Antibody Fv variants against the core-binding domain of XerD

The starting design is an antibody Fv modelled against the core-binding domain of the tyrosine recombinase XerD from Caulobacter vibrioides, where it sits across several helices and a connecting loop. All structures, and all gains, losses and ties described here, come from computation rather than measurement.

Target: SQGEAWADAFLEMMAVERAAARNTLTAYGKDLEDARGFLSRSGHDLHDADAETIEAYFQDLGARGLSPATAARRRSAVRQFYRFVL

Starting design: VH: EVQLLESGGGLVQPGGSLRLSCAASGFTLIKYYMSWVRQAPGKGLEWVSSIIGRRGFTYYADSVKGRFTISRDNSKNTLYLQMNSLRAEDTAVYYCARRELGEFGGLGGMDVWGQGTTVTVSS VL: QAVLTQPASLSASPGASASLTCTLRSGINVGNYVIYWYQQKPGSPPQYLLRYYSDSVKQQGSGVPSRFSGSKDASANAGILLISGLQSEDEADYYCMIGYSGSAVFGGGTKLTVL

In silico complex, binder last:
């Protein structure tokens, strides 16, 4: 899908241009997959997500009982992804 | 201060070509999801095409795919719509519009519109 | 079947409220979509009003009066634009929009007359 292609391009940038470690790439990949799972519930993917759907996802992260650090990291991964593709 | 100004409309015969321009001021065009939206006389709004991202990802309505090409010139901060193989049903006012970007990512509303440029396709 | 359906016209009195509907076709659920609203006066380009996903996740356009608000009617599969305290300047065409399959889709528009 287009959203998958955008995620792959971001992870490739992280690997090649930023020299990100394998563990970092795996973590960002999992963070983006979690976001894609949430977006699919509203019939969207990363490429066509509305700003408010992203905000709803961030509220969902807070509601799931994740540690504050884990929730912050997932939000950061999504924000960095959009800075790259947009 | 933030403005979009379309130009390049006119009268053209079916099968002809026309290039529309949209000059942006007050913001950097490459950073935003930019769209063309048209409105036929007495009709509603119809999305036509969009371009976004550093790499210039493009999207087209089925009604124009293969005939229209959206592009931009970052040095001129200008958006373009190349329209080929024009048909009578392409007659409309063509607006360029900027979509907001969400604070945390994602797309917002079309918050800045130009005044439009009129394309008439007639024998 | 059109993706978004709006009534062609609506009339309401000054000072009253108008409730403009934007119905999504069967097969897609209004609960999953951000509903955008635009106002267009004769001879002018559209102007962005607001967008609504939920009461906690929504955005008012810059300079748009608070008497304009969004909501959803899940049983009708519809987005709603509520205009309270109607003024003569609210007479305009109103369009809804959603992001759909990597693109944008507009409704057919509602002409609001304030009489």
């Amino acid at each position: 899908s287009q959203g998958e292609a955008w995620a792959d391009a971001f992870l490739e940038m992280m690997a090649v241009e930023r020299a990100a470690a394998r563990n970092t790439l795996t973590a960002y990949g999992k963070d983006l997959e979690d976001a894609r799972g949430f977006l699919s519930r509203s019939g969207h993917d990363l490429h066509d997500a509305d700003a408010e759907t992203i905000e709803a996802y961030f509220q969902d992260l807070g509601a799931r009982g994740l540690s504050p650090a884990t929730a912050a990291r997932r939000r950061s991964a999504v924000r960095q992804f959009y800075r790259f593709v947009l | 201060e933030v403005q979009l100004l379309e130009s390049g409309g006119g009268l053209v015969q079916p099968g002809g070509s026309l290039r529309l321009s949209c000059a942006a001021s007050g913001f950097t065009l490459i950073k935003y999801y930019m769209s063309w939206v048209r409105q036929a006389p007495g009709k509603g709004l119809e999305w036509v095409s969009s371009i976004i991202g550093r790499r210039g990802f493009t999207y087209y309505a089925d009604s124009v795919k293969g005939r229209f090409t959206i592009s931009r010139d970052n040095s001129k901060n200008t958006l373009y719509l190349q329209m080929n193989s024009l048909r009578a049903e392409d007659t409309a006012v063509y607006y360029c519009a900027r979509r907001e970007l969400g604070e945390f990512g994602g797309l917002g509303g079309m918050d800045v519109w130009g005044q439009g440029t009129t394309v008439t396709v007639s024998s | 079947q059109a993706v978004l359906t709006q009534p062609a016209s609506l009339s309401a009195s000054p000072g009253a409220s108008a409730s403009l509907t934007c119905t999504l076709r069967s097969g897609i659920n209004v609960g999953n979509y951000v509903i955008y609203w635009y106002q267009q006066k004769p001879g002018s380009p559209p102007q962005y009003l607001l967008r609504y996903y939920s009461d906690s996740v929504k955005q008012q356009g810059s300079g748009v009066p608070s008497r304009f608000s969004g909501s959803k009617d899940a049983s009708a599969n519809a987005g709603i634009l509520l205009i309270s305290g109607l003024q003569s300047e609210d007479e305009a065409d109103y369009y809804c929009m959603i992001g759909y399959s990597g693109s944008a889709v507009f409704g057919g528009g509602t002409k609001l007359t304030v009489l």

Numbering is sequential along each chain and follows no antibody scheme. Binder residues are marked VH or VL, and unmarked residues belong to the target.

In CDR-H3, VH F104 rests against F58 and R79, while VH L107 forms backbone-to-backbone hydrogen bonds with A49 and A51. In CDR-H2, VH I52 meets L86 and VH F57 meets W6. CDR-L1 lies along R41, S42, H44, D50 and E52, with VL Y36 hydrogen-bonded to D50. The framework residue VL R51 forms a salt bridge with E52, and CDR-L2 touches E52 and A56. This design is the first baseline, and each variant is compared with the baseline from which it is made.

Mutating F to Y at VH position 104 is predicted to be tolerated, and the baseline stays as it is. Tyrosine lies against F58 and R79 just as phenylalanine does, which suggests that the shared ring does the work and the hydroxyl adds little.

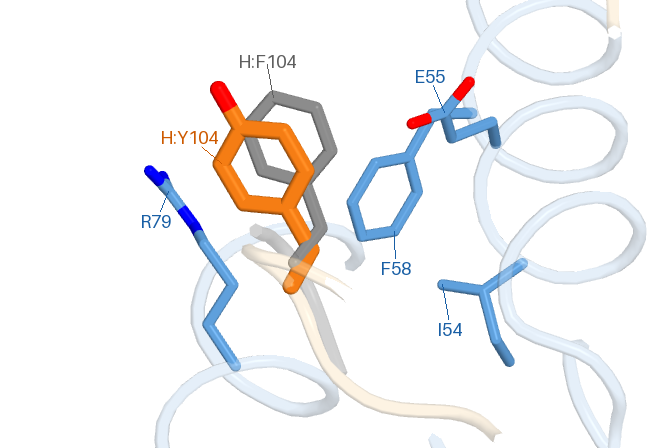
F to Y at VH position 104, with the old side chain gray, the new one orange and target residues I54, E55, F58 and R79 blue. Dashes in these pictures mark polar contacts in a single prediction; the description keeps to bonds found in a majority of the models.

G to Y at VH position 106, also in CDR-H3, comes out far behind in the prediction. The glycine grazes A49, D50, A51, I54, Y82 and L86, whereas the tyrosine variant cannot be placed reliably on the target. There is probably no room for a ring so close to the backbone bonds of VH L107.

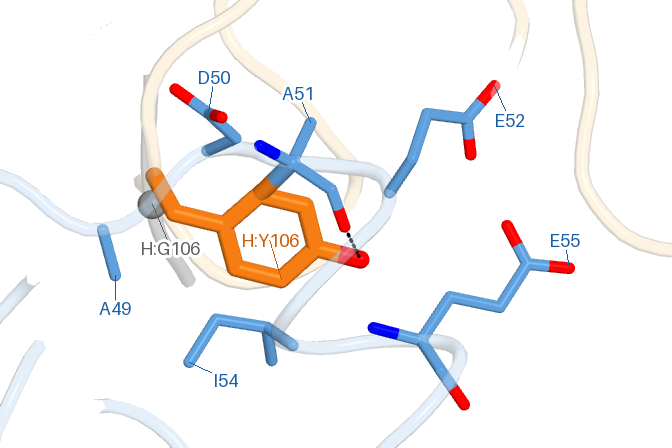
G to Y at VH position 106, with target residues A49, D50, A51 and I54.

V to S at VL position 57, in CDR-L2, is computed to be favorable and enters the baseline. Both side chains touch E52, but a small polar serine may suit that acidic neighbor better than valine. Elsewhere, VL Y53 gains contact with E52, VH R55 reaches A9, and the backbones of VH R54 and target V85 form a hydrogen bond, so part of the benefit may be indirect.

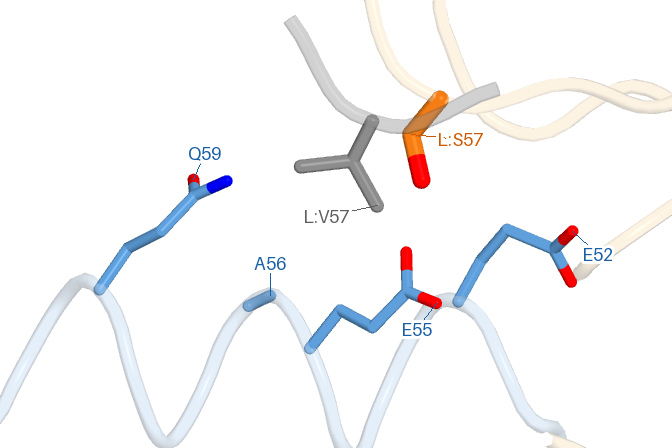
V to S at VL position 57, with target residues E52, E55, A56 and Q59.

The calculation strongly disfavors G to N at VH position 106. Glycine's light contacts around A49 to A51 give way to an uncertain binding mode. Asparagine is much smaller than tyrosine, so the position may need either minimal bulk or a backbone shape that glycine adopts most easily.

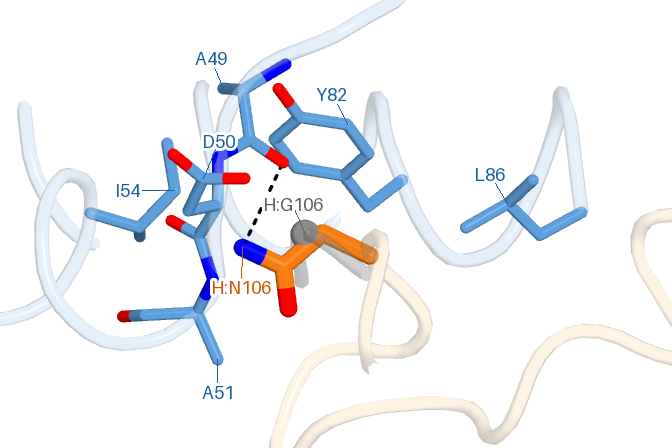
G to N at VH position 106, with target residues A49, D50, A51 and Y82.

F to W at VH position 104 is expected to hurt badly. The baseline holds its ring against F58 and R79, but this variant yields no dependable complex. Aromatic character alone seems insufficient, and the larger indole may not fit where a single ring does.

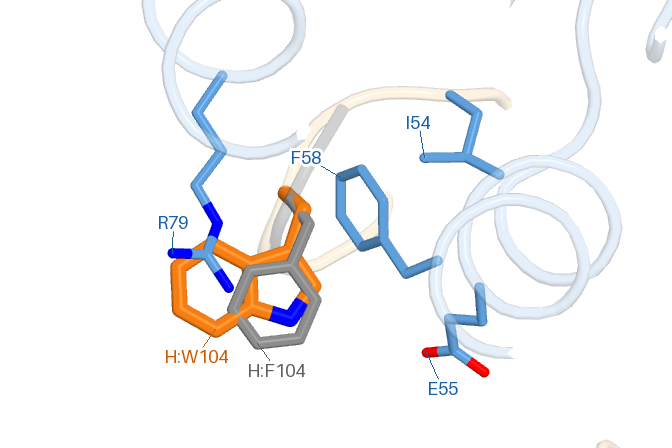
F to W at VH position 104, with target residues I54, E55, F58 and R79.

G in place of F at VH position 104 is predicted to be severely damaging. The mutation removes the side chain that meets F58 and R79, and the Fv has no well-defined placement. Lost packing and a more flexible CDR-H3 are both plausible causes.

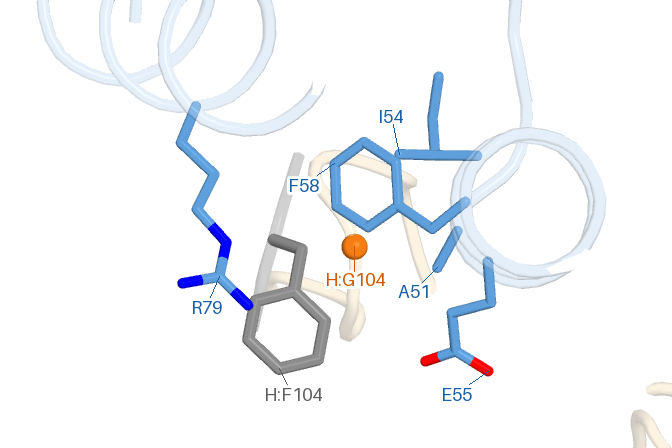
F to G at VH position 104, laid onto the baseline pose, with target residues F58 and R79.

In CDR-L1, N to S at VL position 32 falls far behind the baseline in the prediction. Asparagine rests against S42, and with serine the docking becomes uncertain. That modest contact does not readily explain so large a loss.

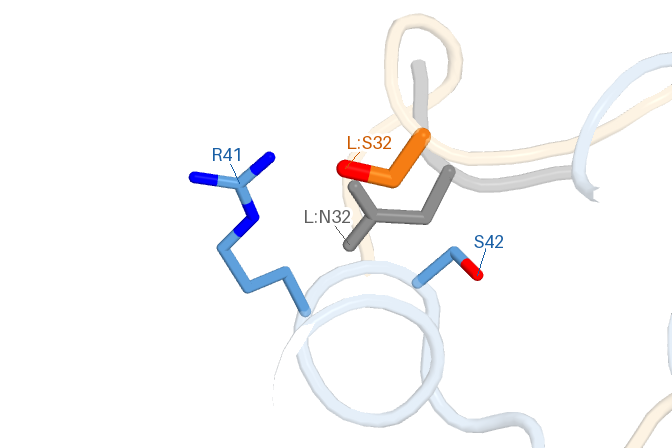
N to S at VL position 32, with target residues R41 and S42.

S to K at VL position 101, in CDR-L3, is computed to be neutral and is not kept. Serine and lysine both only brush D48. Despite the opposite charges of lysine and aspartate, no salt bridge appears.

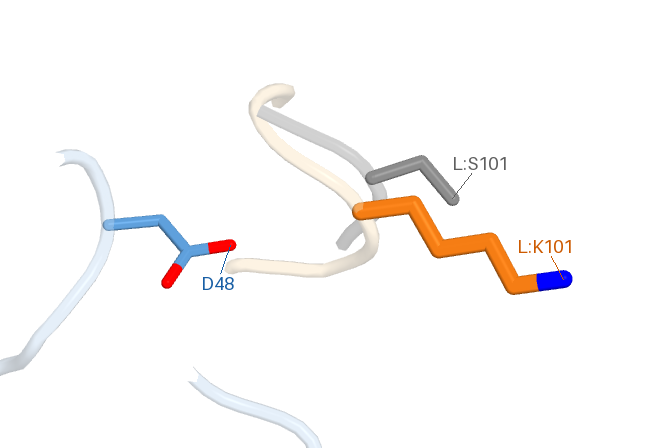
S to K at VL position 101, with target residue D48.

G to N at VL position 99, in the same loop, is predicted to be advantageous and is carried forward. Glycine only skims H44, whereas asparagine hydrogen-bonds to D50. An amide donor suits this carboxylate, and the added bond probably contributes to the gain. VH L107 also picks up contact with D48, and VH R55 shifts from A9 to F84.

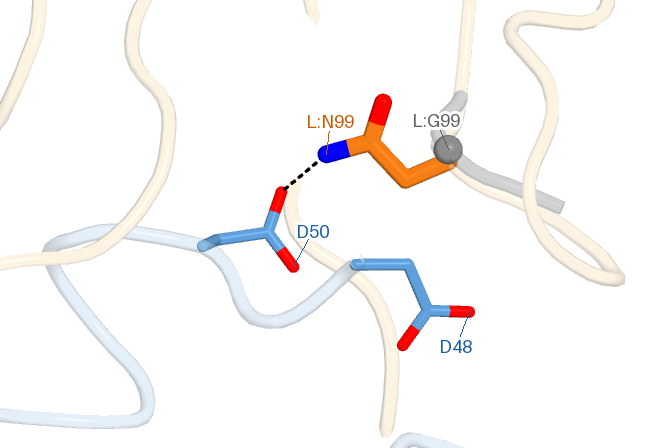
G to N at VL position 99, with target residues D48 and D50.

F to P at VH position 104 is computed to be highly unfavorable. The aromatic contact with F58 and R79 is gone, and no trustworthy arrangement takes its place. Proline lacks phenylalanine's reach and may also distort the loop.

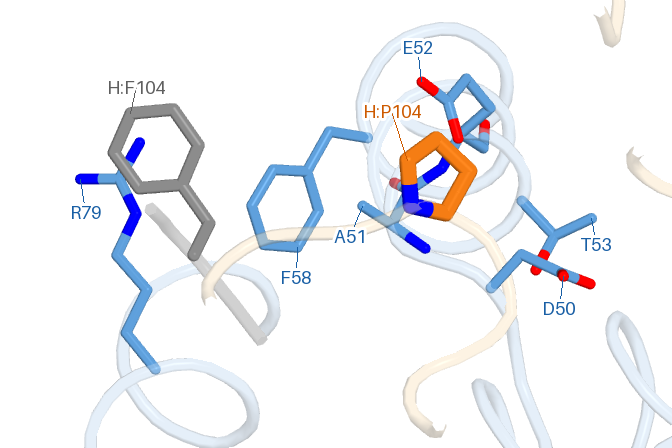
F to P at VH position 104, laid onto the baseline pose, with target residues A51, F58 and R79.

G to S at VL position 102, in CDR-L3, comes out level in the prediction, so glycine stays. The backbone hydrogen bond to D48 persists, serine adds a hydrogen bond to H47, and VH R55 regains A9. These additions bring no net advantage, perhaps because replacing glycine has a cost of its own.

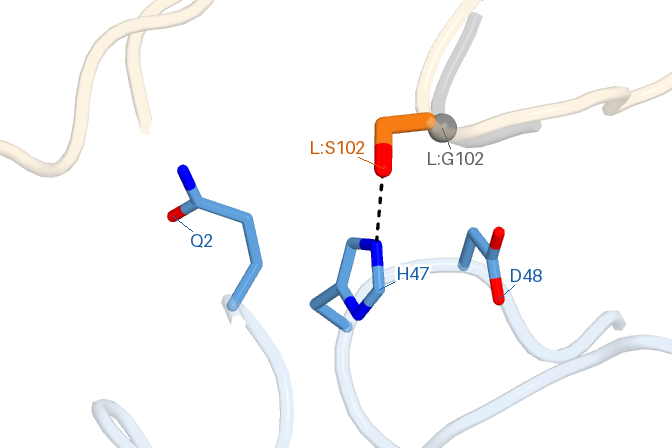
G to S at VL position 102, with target residues Q2, H47 and D48.

V to Q at VL position 34, in CDR-L1, is heavily disfavored by the calculation. Valine sits against D50, while the glutamine variant finds no convincing fit. A longer polar side chain may crowd the site where VL Y36 and VL N99 bond to that aspartate.

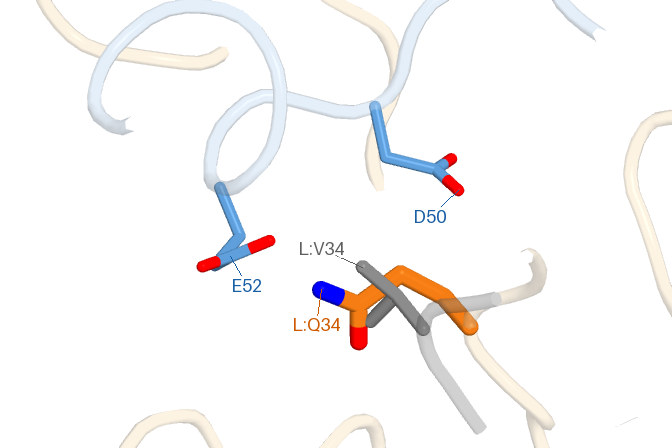
V to Q at VL position 34, with target residues D50 and E52.

Y to L at the neighboring VL position 33 is expected to help, and this variant becomes the baseline. Tyrosine lies against H44, whereas leucine makes only glancing contact with S42 and H44. Farther away, VH Y59 gains H47 and VH R55 moves from F84 back to A9. The local contacts do not explain the gain, though the smaller residue may let the Fv settle differently.

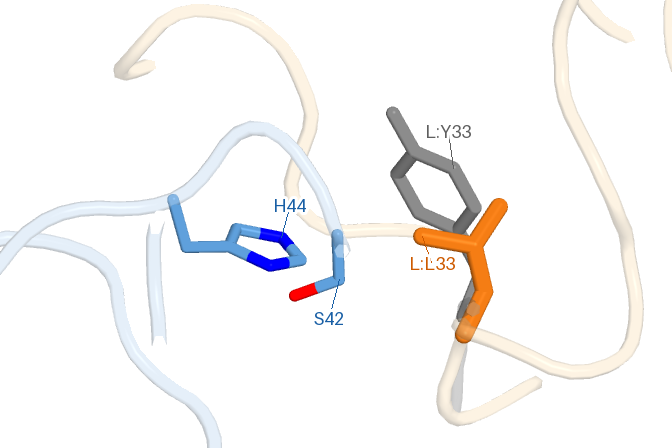
Y to L at VL position 33, with target residues S42 and H44.

Made on this updated baseline, F to P at VH position 104 comes out far behind in the prediction. The Fv adopts a different pose, with the proline backbone hydrogen-bonded to R75. That bond apparently cannot replace a ring against F58 and R79.

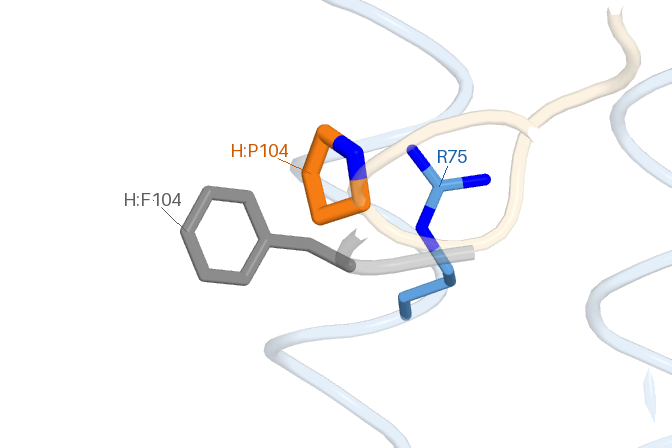
F to P at VH position 104, with the baseline binder laid onto the new pose beside target residue R75.

G to L at VL position 102 is predicted to be very damaging. The glycine backbone bonds to D48, but with leucine the position of the Fv is unresolved. A bulky nonpolar group probably fits poorly against this polar target loop.

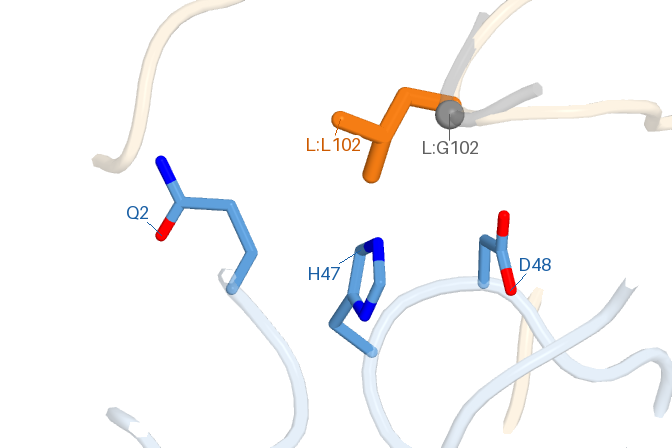
G to L at VL position 102, with target residues Q2, H47 and D48.

The calculation is indifferent to S to G at VL position 101, and serine is retained. Contact with D48 remains faint, although VH R54 gains contact with F84. Taken with the lysine variant, this suggests that the side chain here matters little.

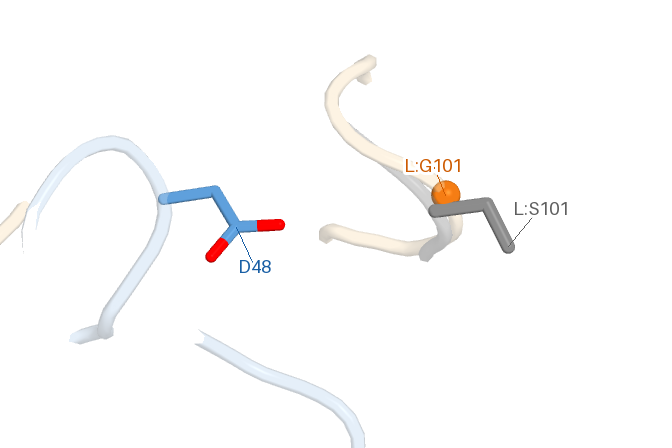
S to G at VL position 101, with target residue D48.

G to A at VL position 102 is computed to be unfavorable. The backbone bond to D48 survives, but VH I52 loses contact with L86. One reading of the variants at this position is that any side chain carries a cost, which serine offsets by bonding to H47 while alanine and leucine cannot.

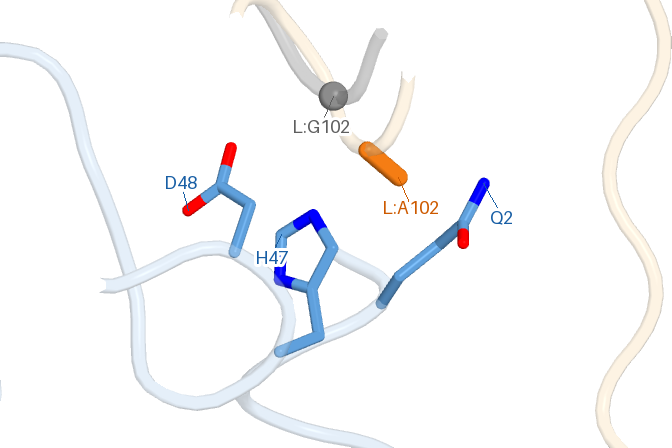
G to A at VL position 102, with target residues Q2, H47 and D48.

The best design of the series carries three VL mutations: V to S at position 57, G to N at position 99 and Y to L at position 33. It comes out far ahead of the starting design in the prediction, and its interface is modelled with moderate confidence.

Final design: VH: EVQLLESGGGLVQPGGSLRLSCAASGFTLIKYYMSWVRQAPGKGLEWVSSIIGRRGFTYYADSVKGRFTISRDNSKNTLYLQMNSLRAEDTAVYYCARRELGEFGGLGGMDVWGQGTTVTVSS VL: QAVLTQPASLSASPGASASLTCTLRSGINVGNLVIYWYQQKPGSPPQYLLRYYSDSSKQQGSGVPSRFSGSKDASANAGILLISGLQSEDEADYYCMINYSGSAVFGGGTKLTVL

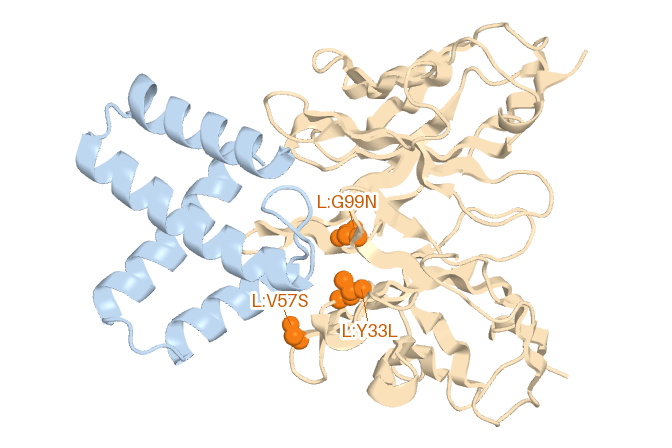
The final complex, with the target pale blue, the binder pale orange and the side chains that differ from the start as orange spheres.

Against this target, the predictions favor a CDR-H3 with a single aromatic ring, phenylalanine or tyrosine, at VH position 104 to meet F58 and R79. They favor glycine at VH position 106, beside the backbone bonds from VH L107 to A49 and A51. Around the acidic D50 and E52, the preferred design offers hydrogen bonds from VL Y36 and VL N99, a salt bridge from VL R51, a compact valine at VL position 34 and a small polar serine at VL position 57. Asparagine is preferred to serine at VL position 32, and leucine to tyrosine at VL position 33. CDR-H2 adds modelled contacts around W6, H47 and F84 to L86, although no variant tests that loop directly.

The calculation accepts serine, lysine or glycine at VL position 101, and glycine or serine at VL position 102. It argues against tryptophan, glycine or proline at VH position 104, added bulk at VH position 106, glutamine at VL position 34, and nonpolar side chains at VL position 102.